The surface covered by this 84-residue minibinder lies on a phage tail fibre protein N-terminal domain-containing protein. It is a mix of strands and loops: the strands offer a phenylalanine ring and exposed glycine backbone, while the loops carry small hydrophobic and charged side chains. Every structure and outcome here was computed, and no binding was measured in the lab.

Target sequence: MATKSVITKIRRKKMAEASHTTGTVAKITHIALGSGGVNADGIVIVPLAENVALKKEVVRKPYTSSTKTSDTSYEYTIKLEEDELVGTFISEMALIDEDGDVVAFSNFLAKGKDETEVTFTIEDNY

Starting binder sequence: SEEERELLEALRQMSPRRRNVFYFAMKNEIRLARGEPIEIFRKGERVSEEEKEEIFRIIRQDPELRRLLLRHAKIYLEQYGRDQ

Modelled complex:
């Protein structure tokens, strides 16, 4: 399997607080991309739920689109235009909520960004 | 080293434009390894011969970075192939 993902402890804490006290959980608003998802041999690193940030974040921006994928899942997409982040290798991404906390991490085999448009997708499953 | 020779061979197989982008990507990987922010690639930007020499000076002393960049070069060739 080329993709390794995890829901963060911070997100799980927020969900518990929503059920017990607040009644709401922060909306997902942004996707972050980074280059720290693989080790020196190019092997995908398993993300840890206790991590609070990408290892090597290179960009954070509002997600481009989202799609419901099941009764308990949504898929979020970020698009990089032809001129965005040229000369980087992307191997990790994170879902970011409106409080700025990471909801989920997804690490994958590195994608080299050249002068072509590319999209990245991360799924939020419950 | 042999990894340096393989990296140079991979670079030689890239088109001049893609090779330039890859050299820029090597600079950014070095910056990220040092905890520095990436540089933004601008259309028409070229990596100088002096910068290329510095890249190789750095990776000569850093086997892990050298191995990573070689792996990236091979992936880059696979992702973008040659249309000839």
């Amino acid at each position: 399997m080329a993709t390794k993902s995890v829901i963060t402890k911070i997100r799980r804490k927020k969900m518990a607080e929503a059920s017990h006290t607040t009644g709401t959980v922060a909306k997902i608003t942004h996707i972050a991309l980074g280059s720290g998802g693989v080790n020196a041999d190019g092997i995908v690193i398993v993300p840890l739920a206790e991590n609070v940030a990408l290892k090597k974040e290179v960009v954070r921006k509002p997600y481009t689109s989202s799609t419901k994928t099941s009764d308990t899942s949504y898929e979020y997409t970020i698009k990089l235009e032809e001129d965005e982040l040229v000369g980087t290798f992307i191997s990790e991404m994170a879902l970011i909520d409106e409080d700025g906390d990471v909801v989920a991490f997804s690490n994958f085999l590195a994608k080299g960004k050249d002068e072509t448009e590319v999209t990245f997708t991360i799924e939020d499953n419950y | 080293s042999e990894e340096e020779r393989e990296l140079l061979e991979a670079l030689r197989q890239m088109s001049p434009r893609r090779r330039n982008v890859f050299y820029f990507a090597m600079k950014n990987e070095i910056r990220l390894a040092r905890g520095e922010p990436i540089e933004i690639f601008r259309k028409g930007e070229r990596v100088s011969e002096e910068e290329k020499e510095e890249i190789f000076r750095i990776i000569r002393q850093d086997p892990e970075l050298r191995r990573l960049l070689l792996r990236h070069a091979k992936i880059y060739l696979e992702q973008y192939g040659r249309d000839q």

At the start, the binder's second and fourth helices both met target Phe89. Helix 2 also lay against target Val86 and Gly87, while helix 4 ran from the target's Ala40 and Asp41 loop to its Gly112 and Asp114. A script chose the mutations, all of them in the binder. Each candidate was built on the best design so far, the working design, and compared with it.

The first candidate, p.Arg67Lys, changed a helix 4 arginine that formed a salt bridge with target Asp41. Predicted binding was about the same, and the mutation was not kept. The lysine only grazed Asp41, and binder Asn28 lost its hydrogen bond to the backbone of target Gly87. Keeping the positive charge did not preserve the bridge, but the bridge apparently contributed little.

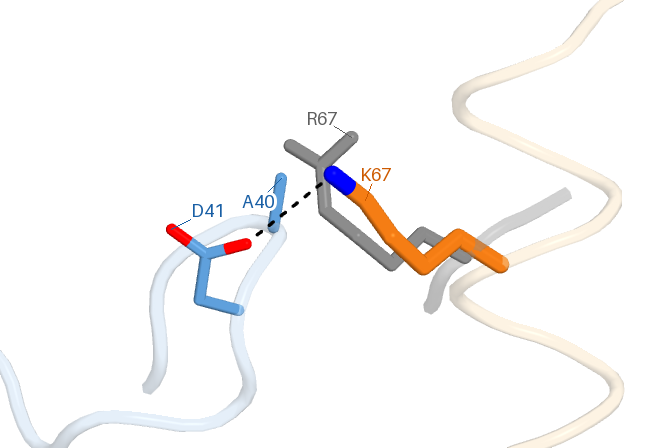
Close-up of p.Arg67Lys, with the old side chain in gray, the new one in orange, and target Ala40 and Asp41 in blue. These views use one predicted model apiece and draw its polar contacts as dashes; the text counts only contacts that most of the models share.

Further along helix 4, p.Gln79Ile replaced a glutamine that hydrogen-bonded to the backbone of target Ala110 and Gly112 and rested against Lys111. Predicted affinity hardly moved, so glutamine stayed. Isoleucine kept the Lys111 contact but could not form those hydrogen bonds, and binder Tyr80 stopped packing against target Gly112. Such bonds may bring little net gain when water can satisfy the same groups.

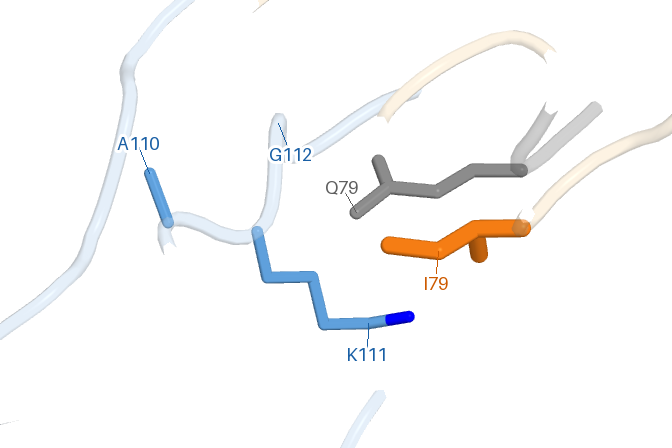
The p.Gln79Ile mutation beside target Ala110, Lys111 and Gly112.

In helix 2, p.Ala25Gln lengthened an alanine that sat against target Gly87 and Phe89. Predicted binding was weaker, and the candidate was dropped. The binder could no longer be placed reliably on the target, leaving no contacts to read. A plausible explanation is that a long polar side chain did not fit where a methyl group had been.

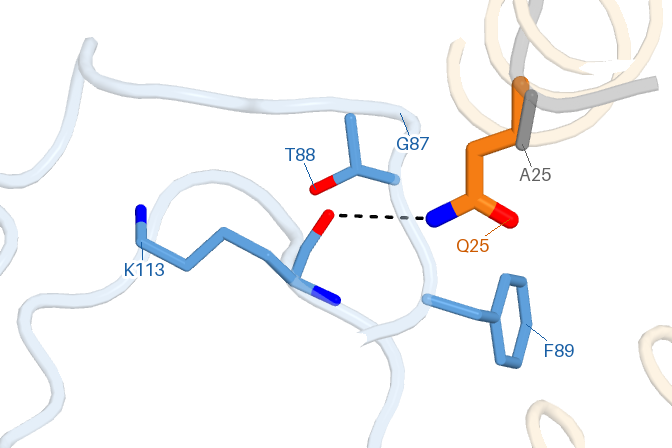
The p.Ala25Gln mutation with target Gly87, Thr88, Phe89 and Lys113.

The candidate p.Ala25Leu put a hydrophobic residue at that same contact with target Gly87 and Phe89. Predicted affinity decreased, and alanine remained. Again the placement of the binder was uncertain. With polar and nonpolar replacements faring alike, size looked like the more probable problem: the helix may lie too close to the target strand to make room for either.

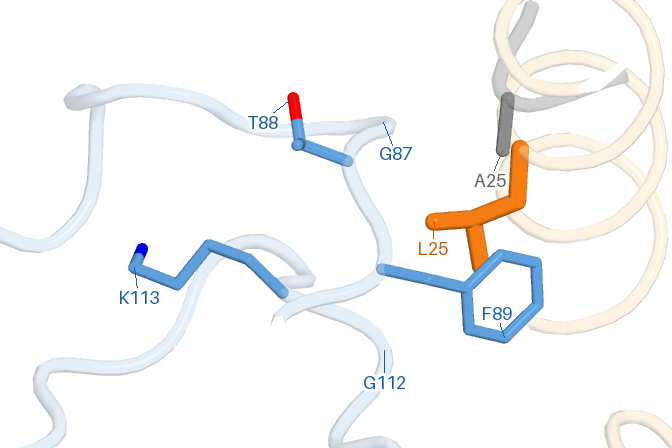
A view of p.Ala25Leu with target Gly87, Thr88, Phe89, Gly112 and Lys113.

With p.Arg17Ser, a short polar residue replaced the helix 2 arginine that paired with target Glu115. The predicted effect was neutral, and the working design stood. Serine made no lasting contact, and binder Tyr80 lost its packing against target Gly112 and a hydrogen bond to Asp114. This salt bridge, too, seemed dispensable.

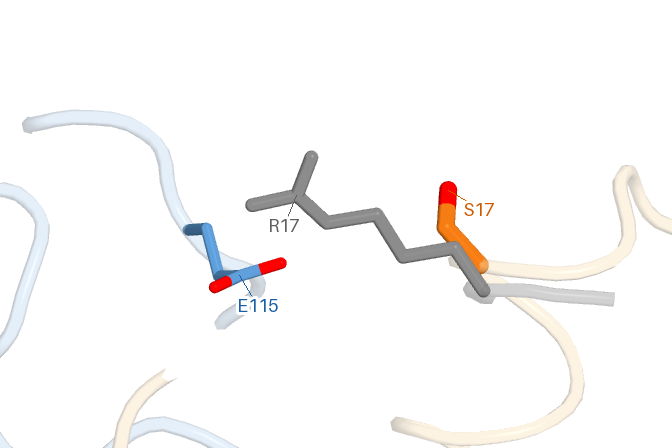
The p.Arg17Ser mutation and target Glu115.

Next, p.Arg67Tyr/p.Leu68Trp changed two neighbours in helix 4. Arg67 had paired with target Asp41, while Leu68 had leaned on target Ala40 and shared a backbone hydrogen bond with it. The pair was predicted to impair binding and was set aside. The tyrosine touched both target residues and hydrogen-bonded to Asp41, and the tryptophan reached Ala40 and Phe89. However, the backbone bond disappeared, as did a bond from binder Tyr80 to target Asp114. The large rings may have disturbed how the target loop sat against the helix, though neither can be blamed alone.

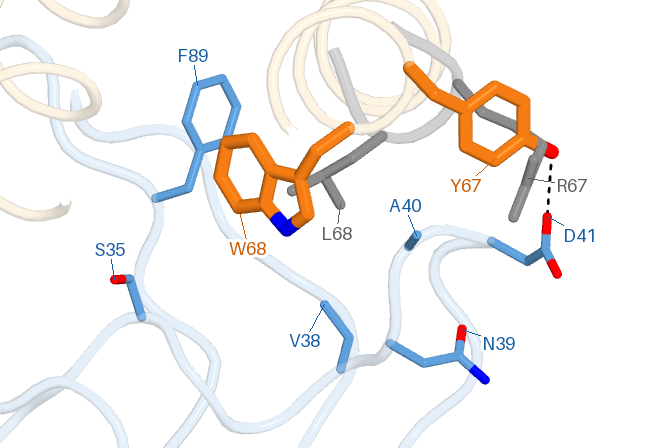
The p.Arg67Tyr/p.Leu68Trp pair with target residues including Val38, Ala40, Asp41 and Phe89.

The candidate p.Ala33Glu/p.Glu64Asp altered a helix 2 alanine with no regular target contact and a helix 4 glutamate that touched target Ala40. Predicted affinity increased, and this became the working design. Binder Asp64 still touched Ala40, while both the new Glu33 and the existing Glu29 formed salt bridges with target Lys56. Binder Tyr80 lost its packing against target Gly112. The new charge pairing was an appealing explanation, but the two mutations arrived together and neither could take sole credit.

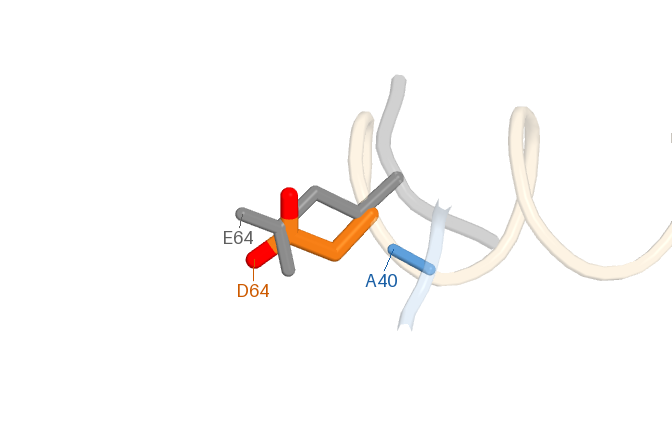
The p.Glu64Asp mutation next to target Ala40.

Then p.Glu33Trp exchanged the glutamate paired with target Lys56 for a large neutral ring. Predicted binding was essentially unchanged, and glutamate was retained. Tryptophan merely brushed Lys56, and the bridge from binder Glu29 vanished as well. That cast doubt on these bridges as the source of the previous gain, which the contacts left unexplained.

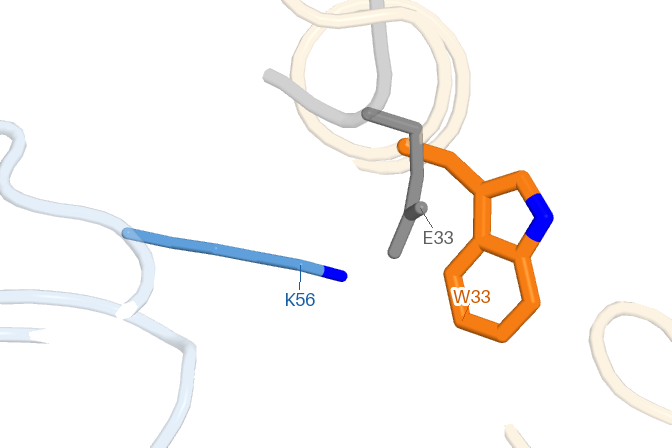
The p.Glu33Trp mutation beside target Lys56.

At the same position, p.Glu33Asp shortened the side chain bridging to target Lys56 while keeping its charge. Predicted affinity stayed level, and the working design did not change. Aspartate also formed the salt bridge. Position 33 appeared tolerant, accepting either acid or an aromatic ring.

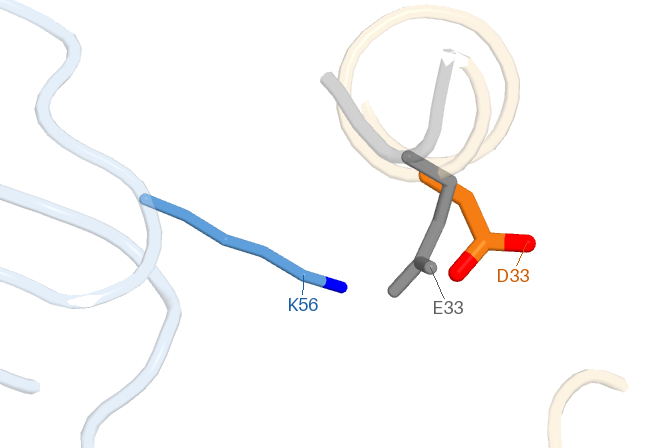
A view of p.Glu33Asp with target Lys56.

The mutation p.Tyr76Phe removed the hydroxyl from a helix 4 tyrosine that, in the working design, lay against target Gly112. Predicted binding was much stronger, and the mutation was carried forward. Phenylalanine contacted target Phe89, Gly112, Lys113 and Asp114. Binder Ile75 also reached Phe89, and binder Arg17 gained a salt bridge to Asp114, although binder Val21 left Asp114 and Gln79 lost its bond to target Ala110. A hydroxyl is costly to bury without a partner, so removing it probably let the ring settle more snugly on this patch.

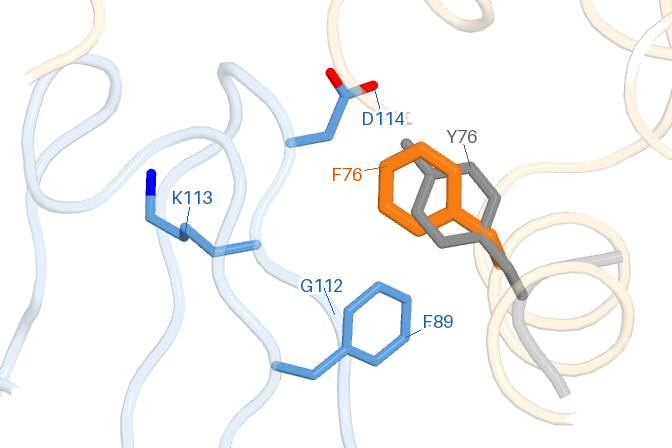
The p.Tyr76Phe mutation among target Phe89, Gly112, Lys113 and Asp114.

Three mutations came together in p.Ala25Asn/p.Ile38Trp/p.His72Tyr. The alanine had touched target Gly87 and Phe89, the isoleucine in a binder loop had touched target Val58, and the helix 4 histidine had touched Phe89. The predicted effect was strongly negative, and none was kept. Asparagine retained alanine's contacts and hydrogen-bonded to the Gly87 backbone, tryptophan moved to target Thr88, and tyrosine met target Val38, Phe89 and Ala110. Meanwhile, binder Arg17, Asn28 and Glu29 lost their polar links to target Asp114, Gly87 and Lys56, respectively. The combined bulk may have shifted the binder, trading a good fit for new contacts.

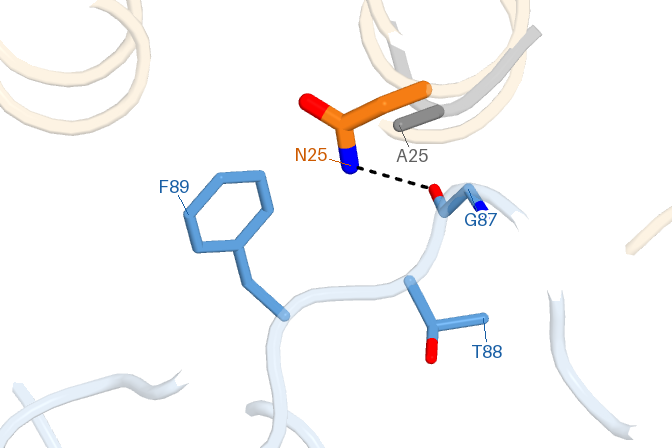
The p.Ala25Asn mutation with target Gly87, Thr88 and Phe89.

In helix 4, p.Tyr80Ala cut back a tyrosine that hydrogen-bonded to the backbone of target Gly112 and Asp114 and lay against Asp114. Predicted affinity was higher, making this the working design. Alanine had no consistent contact with the target. Binder Arg17 also lost its bridge to Asp114, and binder Gln79 came away from target Lys111. These losses do not explain the gain, though the tyrosine may have carried a cost in crowding or desolvation.

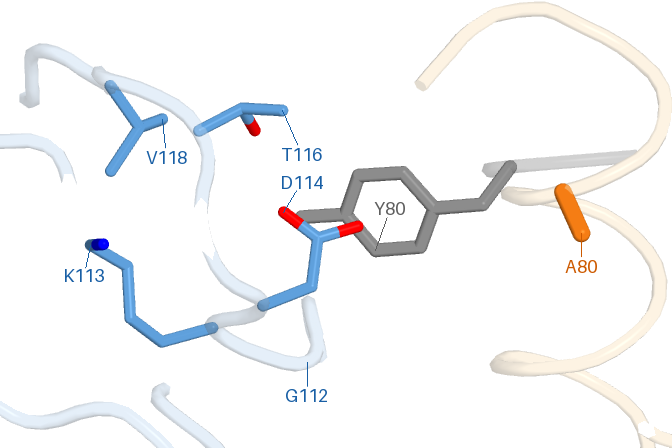
The p.Tyr80Ala mutation with target Gly112, Lys113, Asp114, Thr116 and Val118.

The candidate p.Arg18His changed a helix 2 arginine that by now formed a salt bridge with target Asp114. Predicted affinity was lower, so arginine stayed. Histidine made no stable contact. Being shorter and mostly uncharged at neutral pH, it probably could not stand in as a partner for the aspartate.

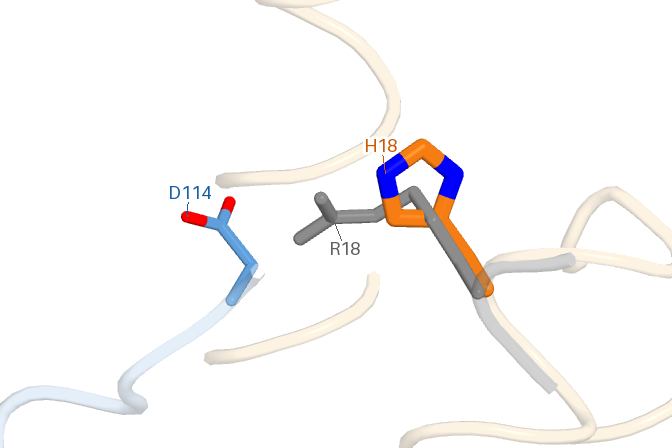
The p.Arg18His mutation and target Asp114.

The combination p.Ala25Arg/p.Glu33Ala/p.Phe76Tyr enlarged the alanine facing target Gly87 and Phe89, removed the glutamate paired with target Lys56, and restored the hydroxyl on the ring touching target Phe89, Gly112 and Asp114. Predicted binding was far weaker, and the candidate was discarded. No dependable arrangement of the complex emerged. Earlier single mutations made crowding at position 25 and the return of Tyr76 reasonable suspects, but their shares could not be separated.

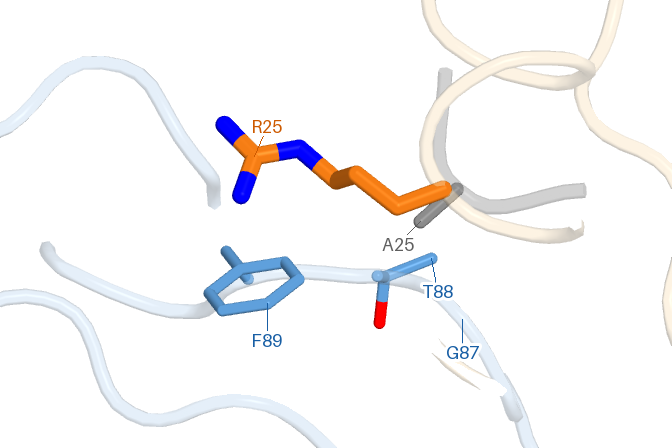
A view of p.Ala25Arg with target Gly87, Thr88 and Phe89.

In p.Asp62His/p.Arg71Asn/p.His72Asn, the loop aspartate had no steady target partner. In helix 4, the arginine had touched target Asp41 and hydrogen-bonded to its backbone, and the histidine had rested on target Phe89. The set was predicted to improve binding, and all three entered the working design. Binder His62 still lacked a regular contact, Asn71 bonded to the backbone of both target Ala40 and Asp41, and Asn72 stayed on Phe89. Elsewhere, binder Glu29 gained a hydrogen bond to target Ser35, binder Ile38 and Arg67 packed against target Val58 and Asp41, respectively, and binder Phe41 left target Glu115. A compact amide may suit the backbone around Ala40, although no mutation in this set was tested alone.

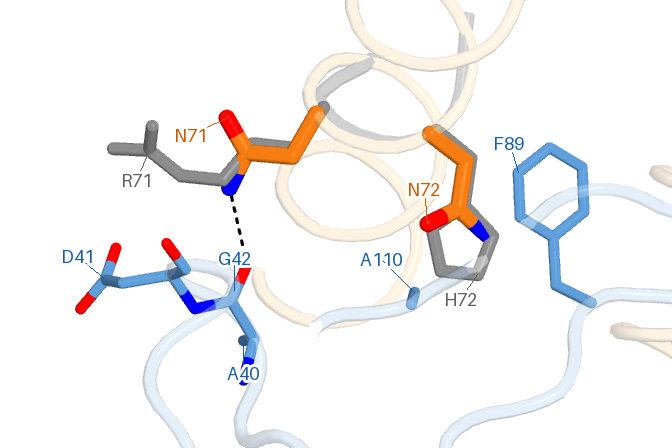
The p.Arg71Asn/p.His72Asn mutations with target Ala40, Asp41, Gly42, Phe89 and Ala110.

The pair p.Ile38Thr/p.Leu68Phe changed the loop isoleucine lying on target Val58 and the leucine that met target Ala40 through packing and a backbone hydrogen bond. Predicted affinity decreased sharply, and both were rejected. Threonine scarcely reached Val58. Phenylalanine kept the Ala40 interactions and added target Val38, but binder Phe76 lost contact with target Phe89. The cost may have come from a poorer hydrophobic contact at binder position 38, from bulk at 68 displacing helix 4, or from both.

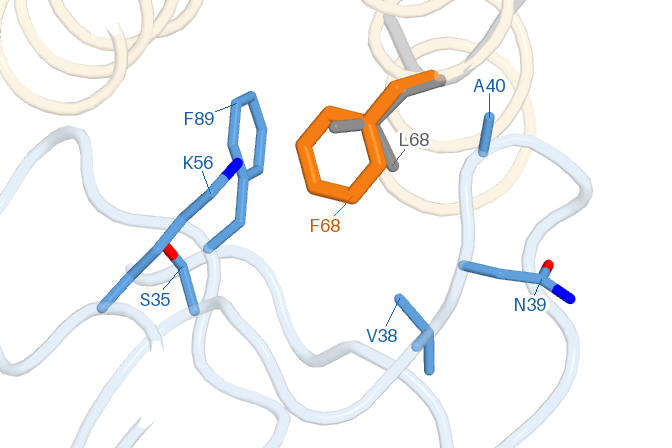
The p.Leu68Phe mutation with target residues including Val38, Asn39, Ala40 and Phe89.

With p.Val21Tyr/p.Phe76Thr, a ring replaced the helix 2 valine on target Val86, and a small polar residue replaced the ring on target Phe89, Gly112 and Asp114. The predicted effect was negative, leaving the working design as it was. Tyrosine touched target Val86, Asp114 and Glu115, hydrogen-bonding to the last, and helix 2 gained contacts along target Gly87 to Phe89. Threonine, however, found no lasting partner. Binder Arg18 lost its bridge to Asp114 and binder Gln79 its bond to Gly112. Those losses seemingly outweighed both the new packing and the relief of a like-charge approach between binder Asp83 and target Asp114.

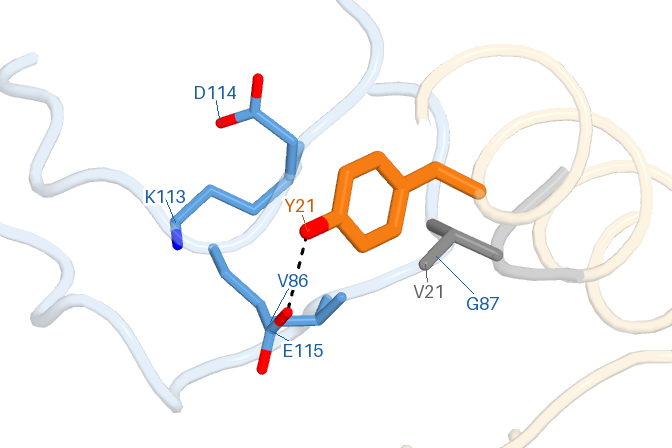
The p.Val21Tyr mutation with target Val86, Gly87, Lys113, Asp114 and Glu115.

The best design overall carried p.Ala33Glu/p.Asp62His/p.Glu64Asp/p.Arg71Asn/p.His72Asn/p.Tyr76Phe/p.Tyr80Ala. Its predicted binding was much stronger than that of the starting binder, and its interface was modelled with confidence.

Final binder sequence: SEEERELLEALRQMSPRRRNVFYFAMKNEIRLERGEPIEIFRKGERVSEEEKEEIFRIIRQHPDLRRLLLNNAKIFLEQAGRDQ

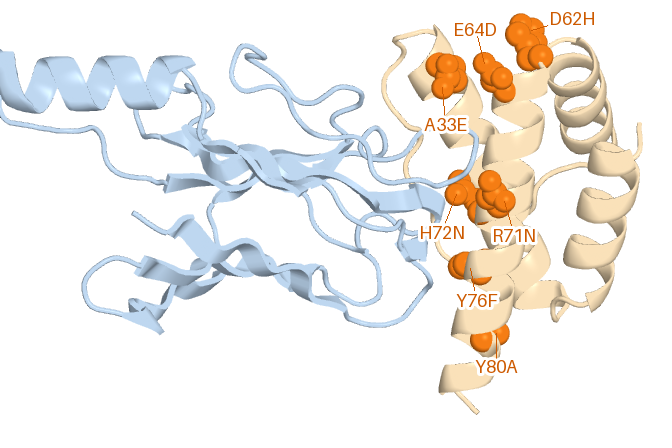
The whole final complex, with the target in pale blue, the binder in pale orange, and side chains that differ from the start as orange spheres.

Taken together, the predictions favored a close fit around target Gly87, Phe89 and Gly112. The clearest preferences in the binder were a small alanine at 25 and a phenylalanine at 76, with Phe22, Asn72 and Ile75 also surrounding the target ring. Single mutations further favored arginine over histidine at 18, opposite target Asp114, and alanine over tyrosine at 80. Less certainly, because the evidence came from combinations, the predictions favored isoleucine at 38 against target Val58, and leucine at 68 with asparagine at 71 along the target's Ala40 loop. Acidic residues suited target Lys56, but the salt bridges from binder positions 17, 33 and 67 could each be lost with little predicted change.

The predictions argued against enlarging binder position 25, giving 76 a hydroxyl or taking away its ring, and the combinations that put an aromatic residue at 68 or replaced Ile38. On this surface, new contacts from bulky side chains often came with weaker predicted binding, while both single mutations that raised predicted affinity took atoms away.